# Reading a cupin surface through changes to a minibinder

A glutamate in a helical stretch of the target reaches toward both contacting helices of an 89-residue minibinder. The target is a cupin type-2 domain-containing protein from Alphaproteobacteria, possibly just one domain of it. All structures here are models, and every verdict on binding comes from computation rather than experiment.

Target sequence: MIEAIRIDEQVAKLVPIKGRGPQTTETEVSKAFSELGVGDFLDCAVYLGSFDGEAGWERHMKGDELVQVLSGSTAFDIIEGEGLQTLELEPGMLVVVPRTCWHRFRSAGGVTLLTATPRNDEEHIHVDDPRELA

Starting binder: QSLSDLLKILKKAQKKVAKSGGNPKLERKAELLERLFEYIEQLNREIDALIRKMAKNGNATKEDIKLLERMVTAYEKAQKLFAEMAAKV

A model of the two together, with the target as the first chain:
């Protein structure tokens, strides 16, 4: 039996991160990004998440990620090969994050996201430029 | 690898940079290695704290188990990246 959820009710349960940075703990992230109980989409869990500040770099090695901005705004950085691209995302915009690509979100005023994120497939690093890891 | 082993590797990399006369490329890689170490150290503290919480309560919540799995995975991947970067210093 499938069930629908109300996104606004679920967003209200989040404990958003304020001033996200290298000091932000995974415990804090787990309170700011909540898995929805709507089941998986393929290999992805569906999350709602909310924060301001700067996330660290992430990449998924086996699956792509879908990210939609529900409210607020964020810069989105992605590295493909040697190139860095930055997009400014606002409500109604959506991106597909290709697997293997380092990416991050940076939000001065705060952002609330809906994502479909591959389970157990994330690498994280808190550095200025992950291309220097090569 | 233990945190003690990683710290020894980091210290060795920092000494190599010092002997290089301030090679900017090596200096930047050593800085990245230090940030990786700090992240691994933070994860280790969080994993220990969560395990103690779960043992104290006697009943691990579904949320605690998912967070632990996520943190252990992150810890393992960070150690792999540390080893890869250390080899390039």
């Amino acid at each position: 039996m499938i069930e629908a959820i109300r996104i606004d009710e679920q967003v209200a349960k989040l404990v958003p991160i304020k001033g996200r940075g290298p000091q932000t703990t995974e415990t804090e992230v787990s309170k700011a990004f909540s898995e929805l109980g709507v089941g998986d989409f393929l290999d992805c869990a569906v999350y709602l998440g909310s924060f301001d500040g700067e996330a660290g770099w992430e990449r998924h090695m086996k699956g792509d990620e879908l990210v939609q901005v529900l409210s607020g705004s964020t810069a989105f950085d992605i590295i493909e090969g040697e190139g860095l691209q930055t997009l400014e995302l606002e409500p109604g915009m959506l991106v597909v994050v290709p697997r293997t690509c380092w990416h991050r979100f940076r939000s001065a005023g705060g952002v609330t996201l809906l994502t479909a994120t591959p389970r157990n497939d994330e690498e994280h690093i808190h550095v200025d430029d992950p291309r220097e890891l090569a | 690898q233990s945190l003690s082993d990683l710290l020894k590797i980091l210290k060795k990399a920092q000494k190599k940079v010092a002997k290089s006369g301030g090679n900017p490329k090596l200096e930047r890689k050593a800085e990245l290695l230090e940030r990786l170490f700090e992240y691994i150290e933070q994860l280790n503290r969080e994993i220990d704290a969560l395990i103690r919480k779960m043992a104290k309560n006697g009943n691990a919540t579904k949320e605690d188990i998912k967070l632990l799995e996520r943190m252990v995975t992150a810890y393992e991947k960070a150690q792999k990246l540390f080893a890869e970067m250390a080899a390039k210093v």

That glutamate is the target's Glu26, and the binder faces it with helices 2 and 3. Each candidate is compared with the template, the best design so far. Changes are always to the binder, and the partners they contact belong to the target.

## 1. Leu32 to Met and Tyr39 to Leu

What happens when helix 2 takes both Leu32 to Met and Tyr39 to Leu? Predicted affinity stays about the same, so the template stands. Met32 keeps the leucine's contacts with Val127, Glu132 and Leu133 and adds Pro130. Leu39 still meets His124, but loses the tyrosine's contact with His126 and its hydrogen bond to Glu26. The changes may offset each other, or neither may matter much.

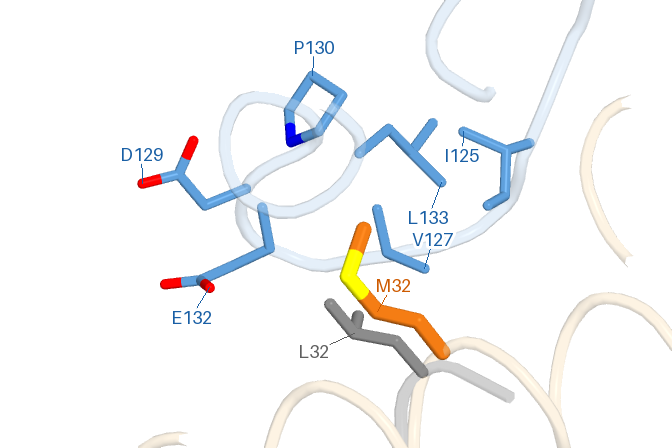
Leu32 to Met near the target's Val127, Pro130, Glu132 and Leu133, with the old side chain gray, the new one orange and target residues blue. The close-ups each come from a single predicted structure, whose polar contacts are dashed; the text follows the consensus of the predictions, so the two can differ.

## 2. Leu32 to Val

How does Leu32 to Val fare alone? It is predicted to improve binding, and Val32 enters the template. The shorter side chain still rests against Val127 and Leu133 but no longer reaches Glu132. A compact hydrophobic group may fit this spot more comfortably, although the contacts alone do not explain the gain.

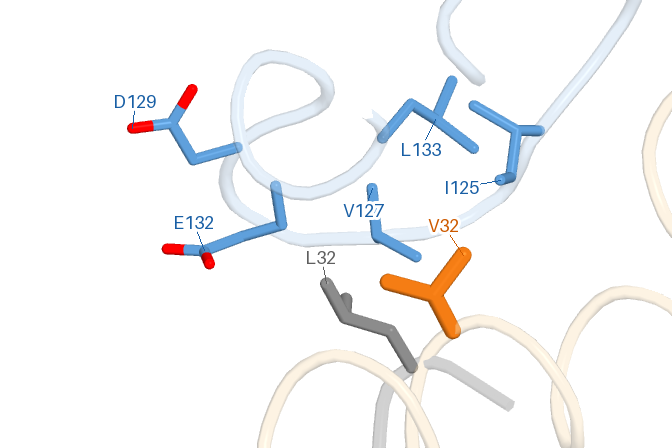
Leu32 to Val, shown with the target's Val127, Glu132 and Leu133.

## 3. Glu46 to Asp and Met85 to Tyr

What follows from Glu46 to Asp in helix 2, together with Met85 to Tyr in helix 3? Predicted affinity decreases, and neither change is kept. Asp46 retains hydrogen bonds to the Glu26 backbone and to Thr27, but gives up the one to the Thr27 backbone and the packing against Thr25 and Glu26. Tyr85 touches Leu133, as methionine did. Elsewhere, the binder's Lys29 loses its bond to the Ala134 backbone, and Val32 parts from Val127. Either the shorter acid or the bulkier ring could be responsible.

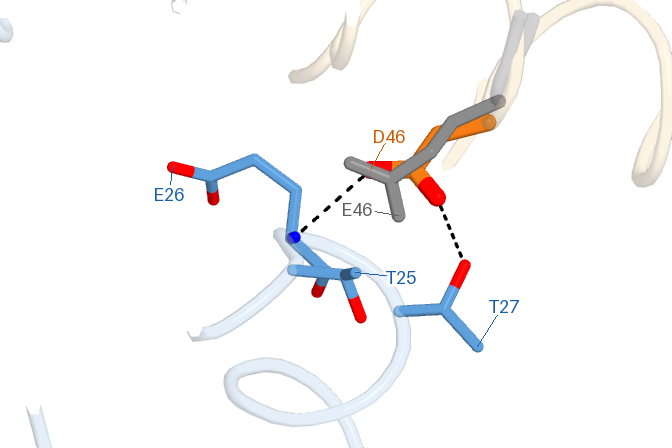
Glu46 to Asp beside the target's Thr25, Glu26 and Thr27.

## 4. Leu67 to Tyr and Thr73 to His

How does helix 3 respond to Leu67 to Tyr and Thr73 to His? The pair is predicted to impair binding severely and is dropped. Leu67 touches Ser30, whereas Tyr67 also meets Glu26 and Thr27 and hydrogen bonds to the latter. His73 lies against Asn120, as threonine did. These contacts do not account for the loss. One of the rings may be awkward to accommodate, so a larger footprint need not mean a better fit.

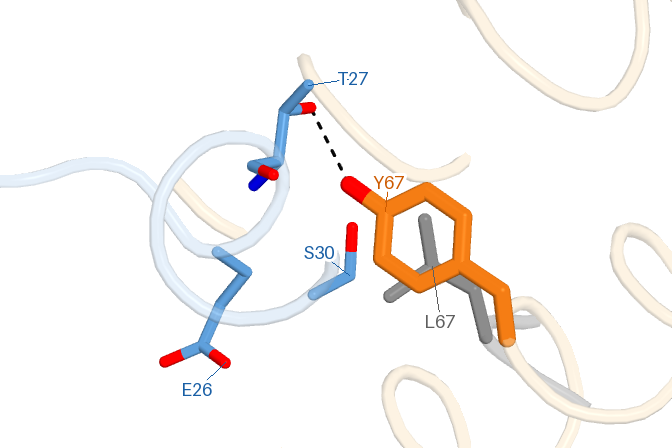
Leu67 to Tyr with the target's Glu26, Thr27 and Ser30.

## 5. Val32 to Ile and Leu81 to Arg

What comes of pairing Val32 to Ile with Leu81 to Arg in helix 3? Predicted affinity hardly moves, and the template is retained. Ile32 keeps Val127 and trades Leu133 for Glu132. Where Leu81 simply touches Glu123, Arg81 forms a salt bridge with it, but also comes close to the target's positively charged Arg59. Attraction and repulsion may cancel, though the second change and shifts elsewhere blur the picture.

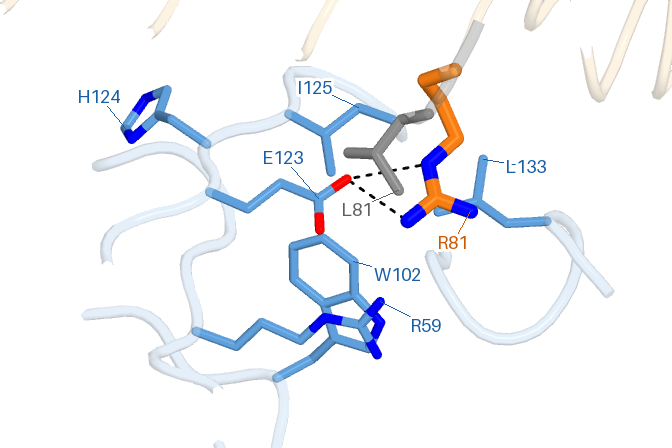
Leu81 to Arg among the target's Arg59, Trp102 and Glu123.

## 6. Met85 to Gln

What does Met85 to Gln do near the end of helix 3? Predicted affinity increases, and Gln85 is carried forward. Glutamine preserves the contact with Leu133 and adds a hydrogen bond to its backbone. The binder's Leu81 also settles against Trp102 and Leu133, while Val32 loses Val127. The gain plausibly comes from a side chain of similar length whose amide tip can pair with the target's main chain.

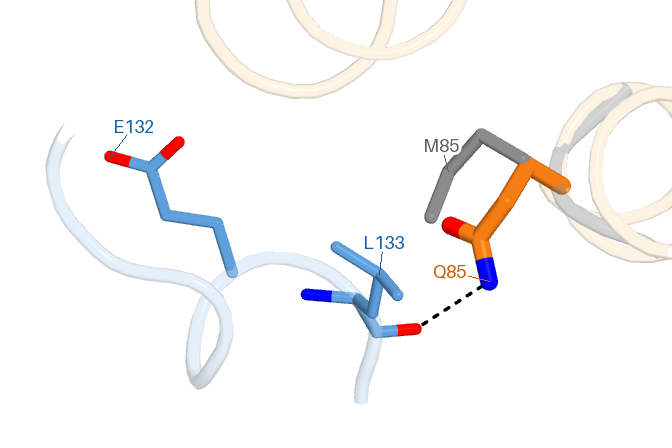
Met85 to Gln next to the target's Glu132 and Leu133.

## 7. Tyr39 to Arg and Ala74 to Leu

What is the effect of Tyr39 to Arg in helix 2 with Ala74 to Leu in helix 3? Together they are predicted to boost binding, and both join the template. Arg39 replaces the tyrosine's hydrogen bond to Glu26 with a salt bridge, bonds to the His124 backbone and stays against His126. Ala74 only grazes His124, but Leu74 fills out toward Glu26, Glu122 and His124. A positive charge suits this acidic patch and the leucine probably fills spare room, but this candidate cannot divide the credit.

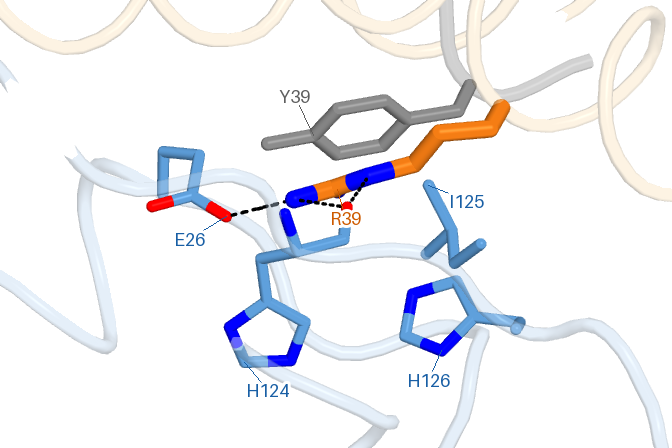
Tyr39 to Arg with the target's Glu26, His124 and His126.

## 8. Arg70 to Asn

Does Arg70 to Asn, in helix 3, make a difference? Predicted affinity is essentially unchanged, and Arg70 stays. Arginine forms salt bridges with Glu26 and Glu122, which the short, neutral asparagine scarcely reaches. These bridges apparently add little, perhaps because water competes well for the charged groups.

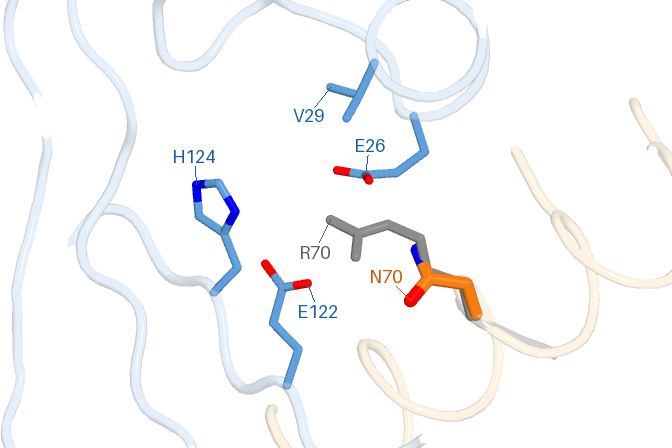
Arg70 to Asn near the target's Glu26 and Glu122.

## 9. Arg39 to Ala

And what about Arg39 to Ala? This change is predicted to diminish binding, so the template keeps its arginine. Alanine makes no lasting contact with the target, forfeiting the Glu26 salt bridge, the His124 backbone bond and the packing against His126. The binder's neighbouring Leu36 and Gln42 also lose their contacts with Val127 and Pro22, respectively. Made alone, the change shows that Arg39 contributes in the model, without separating its charge from its reach.

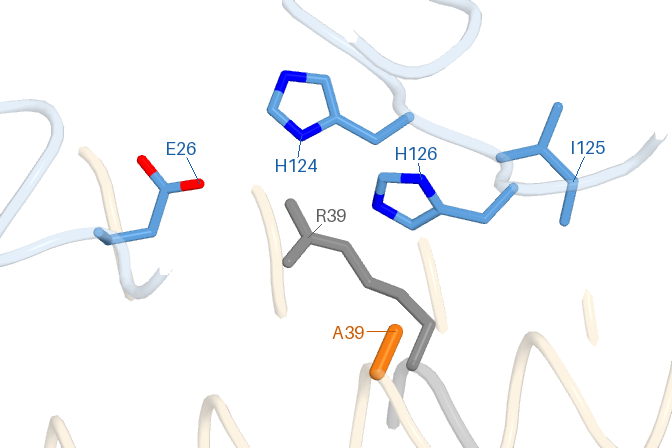
Arg39 to Ala, shown with the target's Glu26, His124 and His126.

## 10. Val32 to Ala

Where does Val32 to Ala lead? Predicted affinity decreases, and Val32 remains. In this template valine lies against Glu132, while alanine merely brushes Ile125, Val127 and Leu133. Since valine also outperforms leucine, the position seems to have a preferred size, with a methyl group too small to fill it.

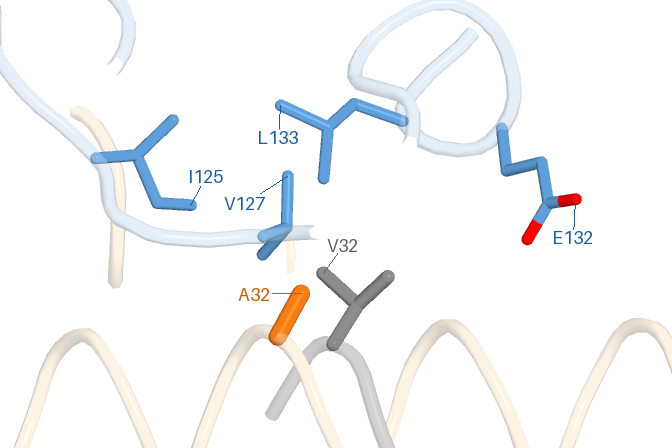
Val32 to Ala among the target's Ile125, Val127, Glu132 and Leu133.

## 11. Arg70 to Lys

How does Arg70 to Lys compare? It is predicted to preserve binding, and the template stays as it is. Lysine forms the same salt bridges with Glu26 and Glu122. Because asparagine does about as well without them, the result probably reflects a tolerant position more than a need for charge.

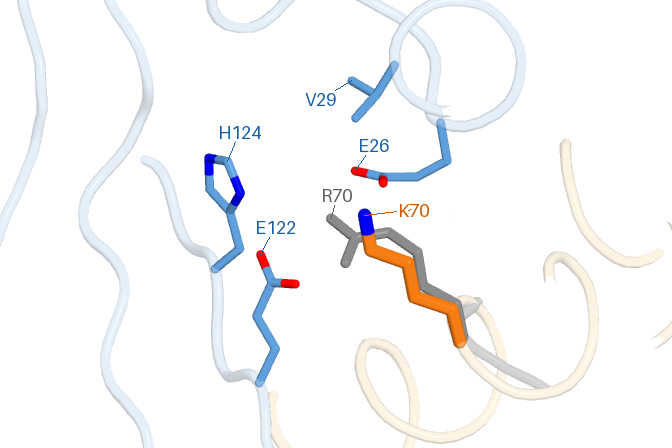
Arg70 to Lys beside the target's Glu26 and Glu122.

## 12. Lys88 to Arg

What does Lys88 to Arg bring to the binder's C-terminal end? Predicted affinity holds steady, and the change is not adopted. Lysine hydrogen bonds to the Leu133 backbone, whereas arginine leans on Ala134. The binder's Gln85 moves its own backbone bond from Leu133 to Ala134, and Lys29 loses its bond to Glu132. The target's tail seems to allow several comparable arrangements.

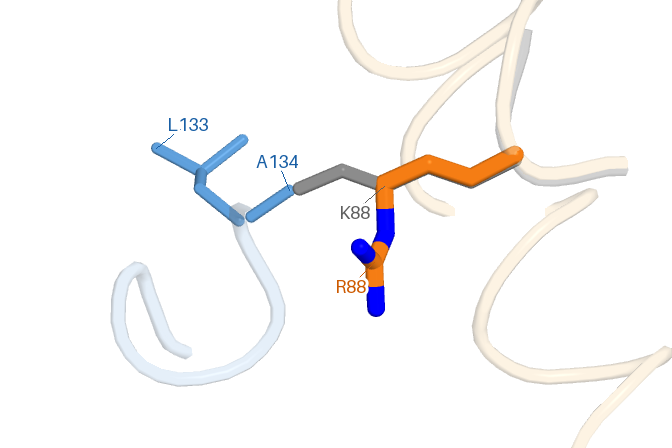
Lys88 to Arg with the target's Leu133 and Ala134.

## 13. Arg70 to Gln

What results from Arg70 to Gln? Binding is predicted to be much the same, so arginine again remains. The salt bridges to Glu26 and Glu122 give way to a hydrogen bond with Glu122. Every residue tried here is polar, and among them neither length nor charge appears to matter much.

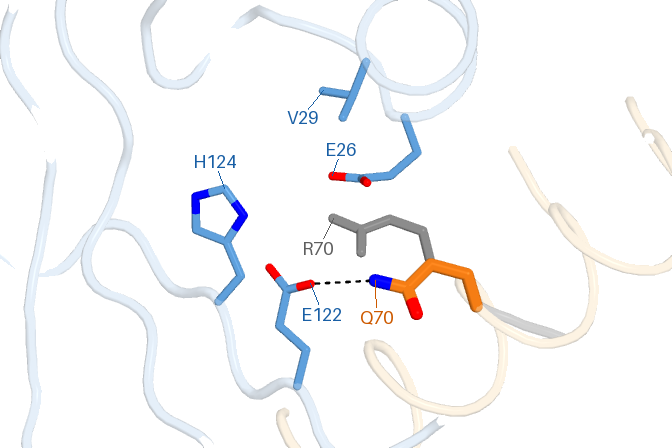
Arg70 to Gln near the target's Glu26 and Glu122.

## 14. Arg39 to Tyr and Glu46 to Tyr

How does helix 2 take Arg39 to Tyr combined with Glu46 to Tyr? Predicted affinity decreases sharply, and both changes are discarded. In the template, Arg39 engages Glu26, His124 and His126, while Glu46 touches Thr25 and bonds to the Glu26 backbone. The candidate cannot be placed reliably on the target, so its contacts are unknown. Earlier templates accommodate Tyr39, which casts suspicion on Tyr46, but they lack Leu74 and neither change is isolated here.

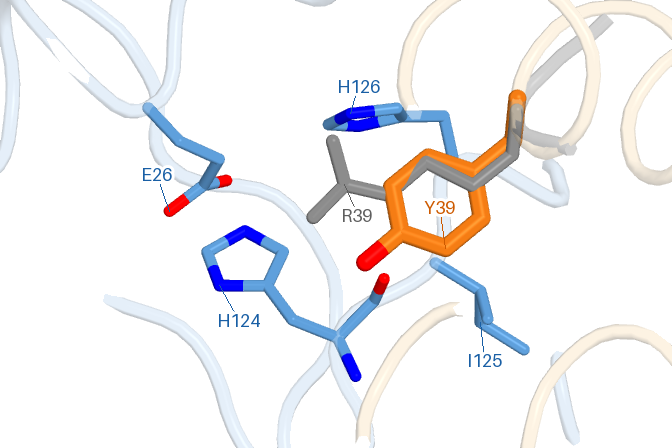
Arg39 to Tyr, with the candidate laid onto the template's pose beside the target's Glu26, His124 and His126.

## 15. Gln42 to Thr

What happens with Gln42 to Thr in helix 2? Predicted affinity shows no real change, and Gln42 stays. Glutamine hydrogen bonds to the backbone of Pro22 and Thr24, while the shorter threonine finds no consistent partner. The bonds to this target loop therefore look dispensable.

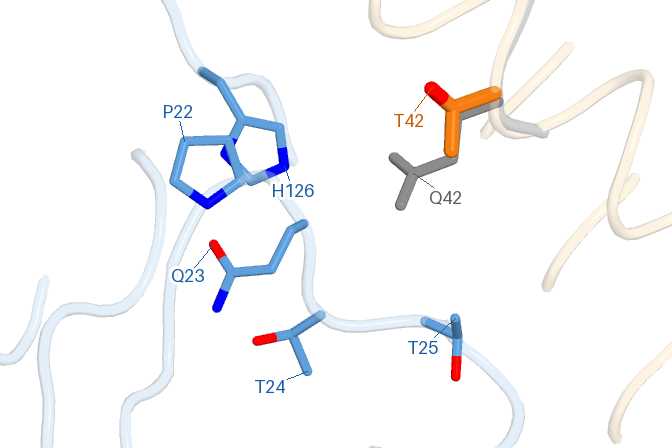
Gln42 to Thr opposite the target's Pro22, Gln23 and Thr24.

## 16. Lys77 to Arg

Does Lys77 to Arg, in helix 3, shift the balance? It is predicted to leave binding about level, and the template keeps lysine. Lys77 runs along Asp121, Glu122 and Glu123, forming a salt bridge with Asp121. Arginine keeps that bridge, adds another to Glu123 and bonds to the Asp121 backbone, but loses touch with Glu122. Either positive residue seems to suit this acidic stretch.

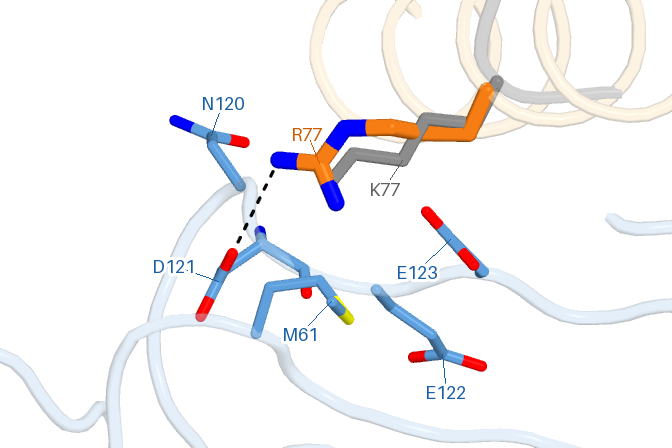
Lys77 to Arg along the target's Asp121, Glu122 and Glu123.

## The resulting design

The best design is the template established by candidate 7, carrying Leu32 to Val, Tyr39 to Arg, Ala74 to Leu and Met85 to Gln. Its predicted binding is far better than that of the starting binder, and its interface is modelled with confidence.

Final binder: QSLSDLLKILKKAQKKVAKSGGNPKLERKAEVLERLFERIEQLNREIDALIRKMAKNGNATKEDIKLLERMVTLYEKAQKLFAEQAAKV

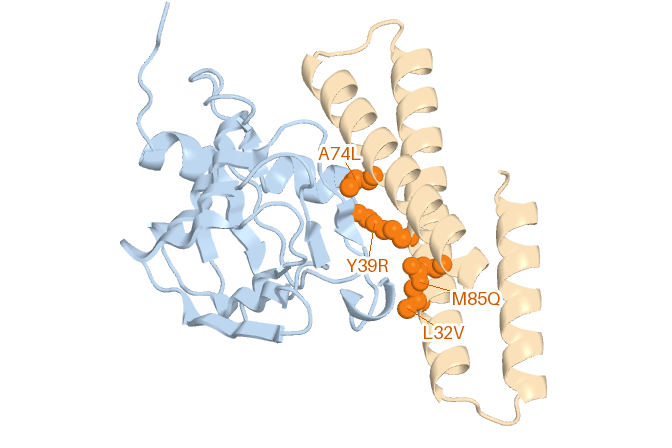
The whole final complex, with the target pale blue, the binder pale orange and side chains that differ from the start as orange spheres.

## What this target wants from a binder

The predictions favor a long, positive side chain at binder position 39, where arginine reaches the target's Glu26, His124 and His126. They favor leucine at 74 alongside it, though that change is never tested alone. Toward the target's tail, they favor compact, hydrophobic valine at 32 and glutamine at 85, which can both touch Leu133 and bond to its backbone.

Positions 42, 70, 77 and 88 tolerate the polar alternatives tried, so an extra salt bridge or hydrogen bond is no guarantee of higher predicted affinity. The models argue against trimming 32 or 39 to alanine. They also suggest keeping Glu46, Leu67 and Thr73 and being wary of aromatic rings there, with the caution that the evidence for these positions comes only from paired changes.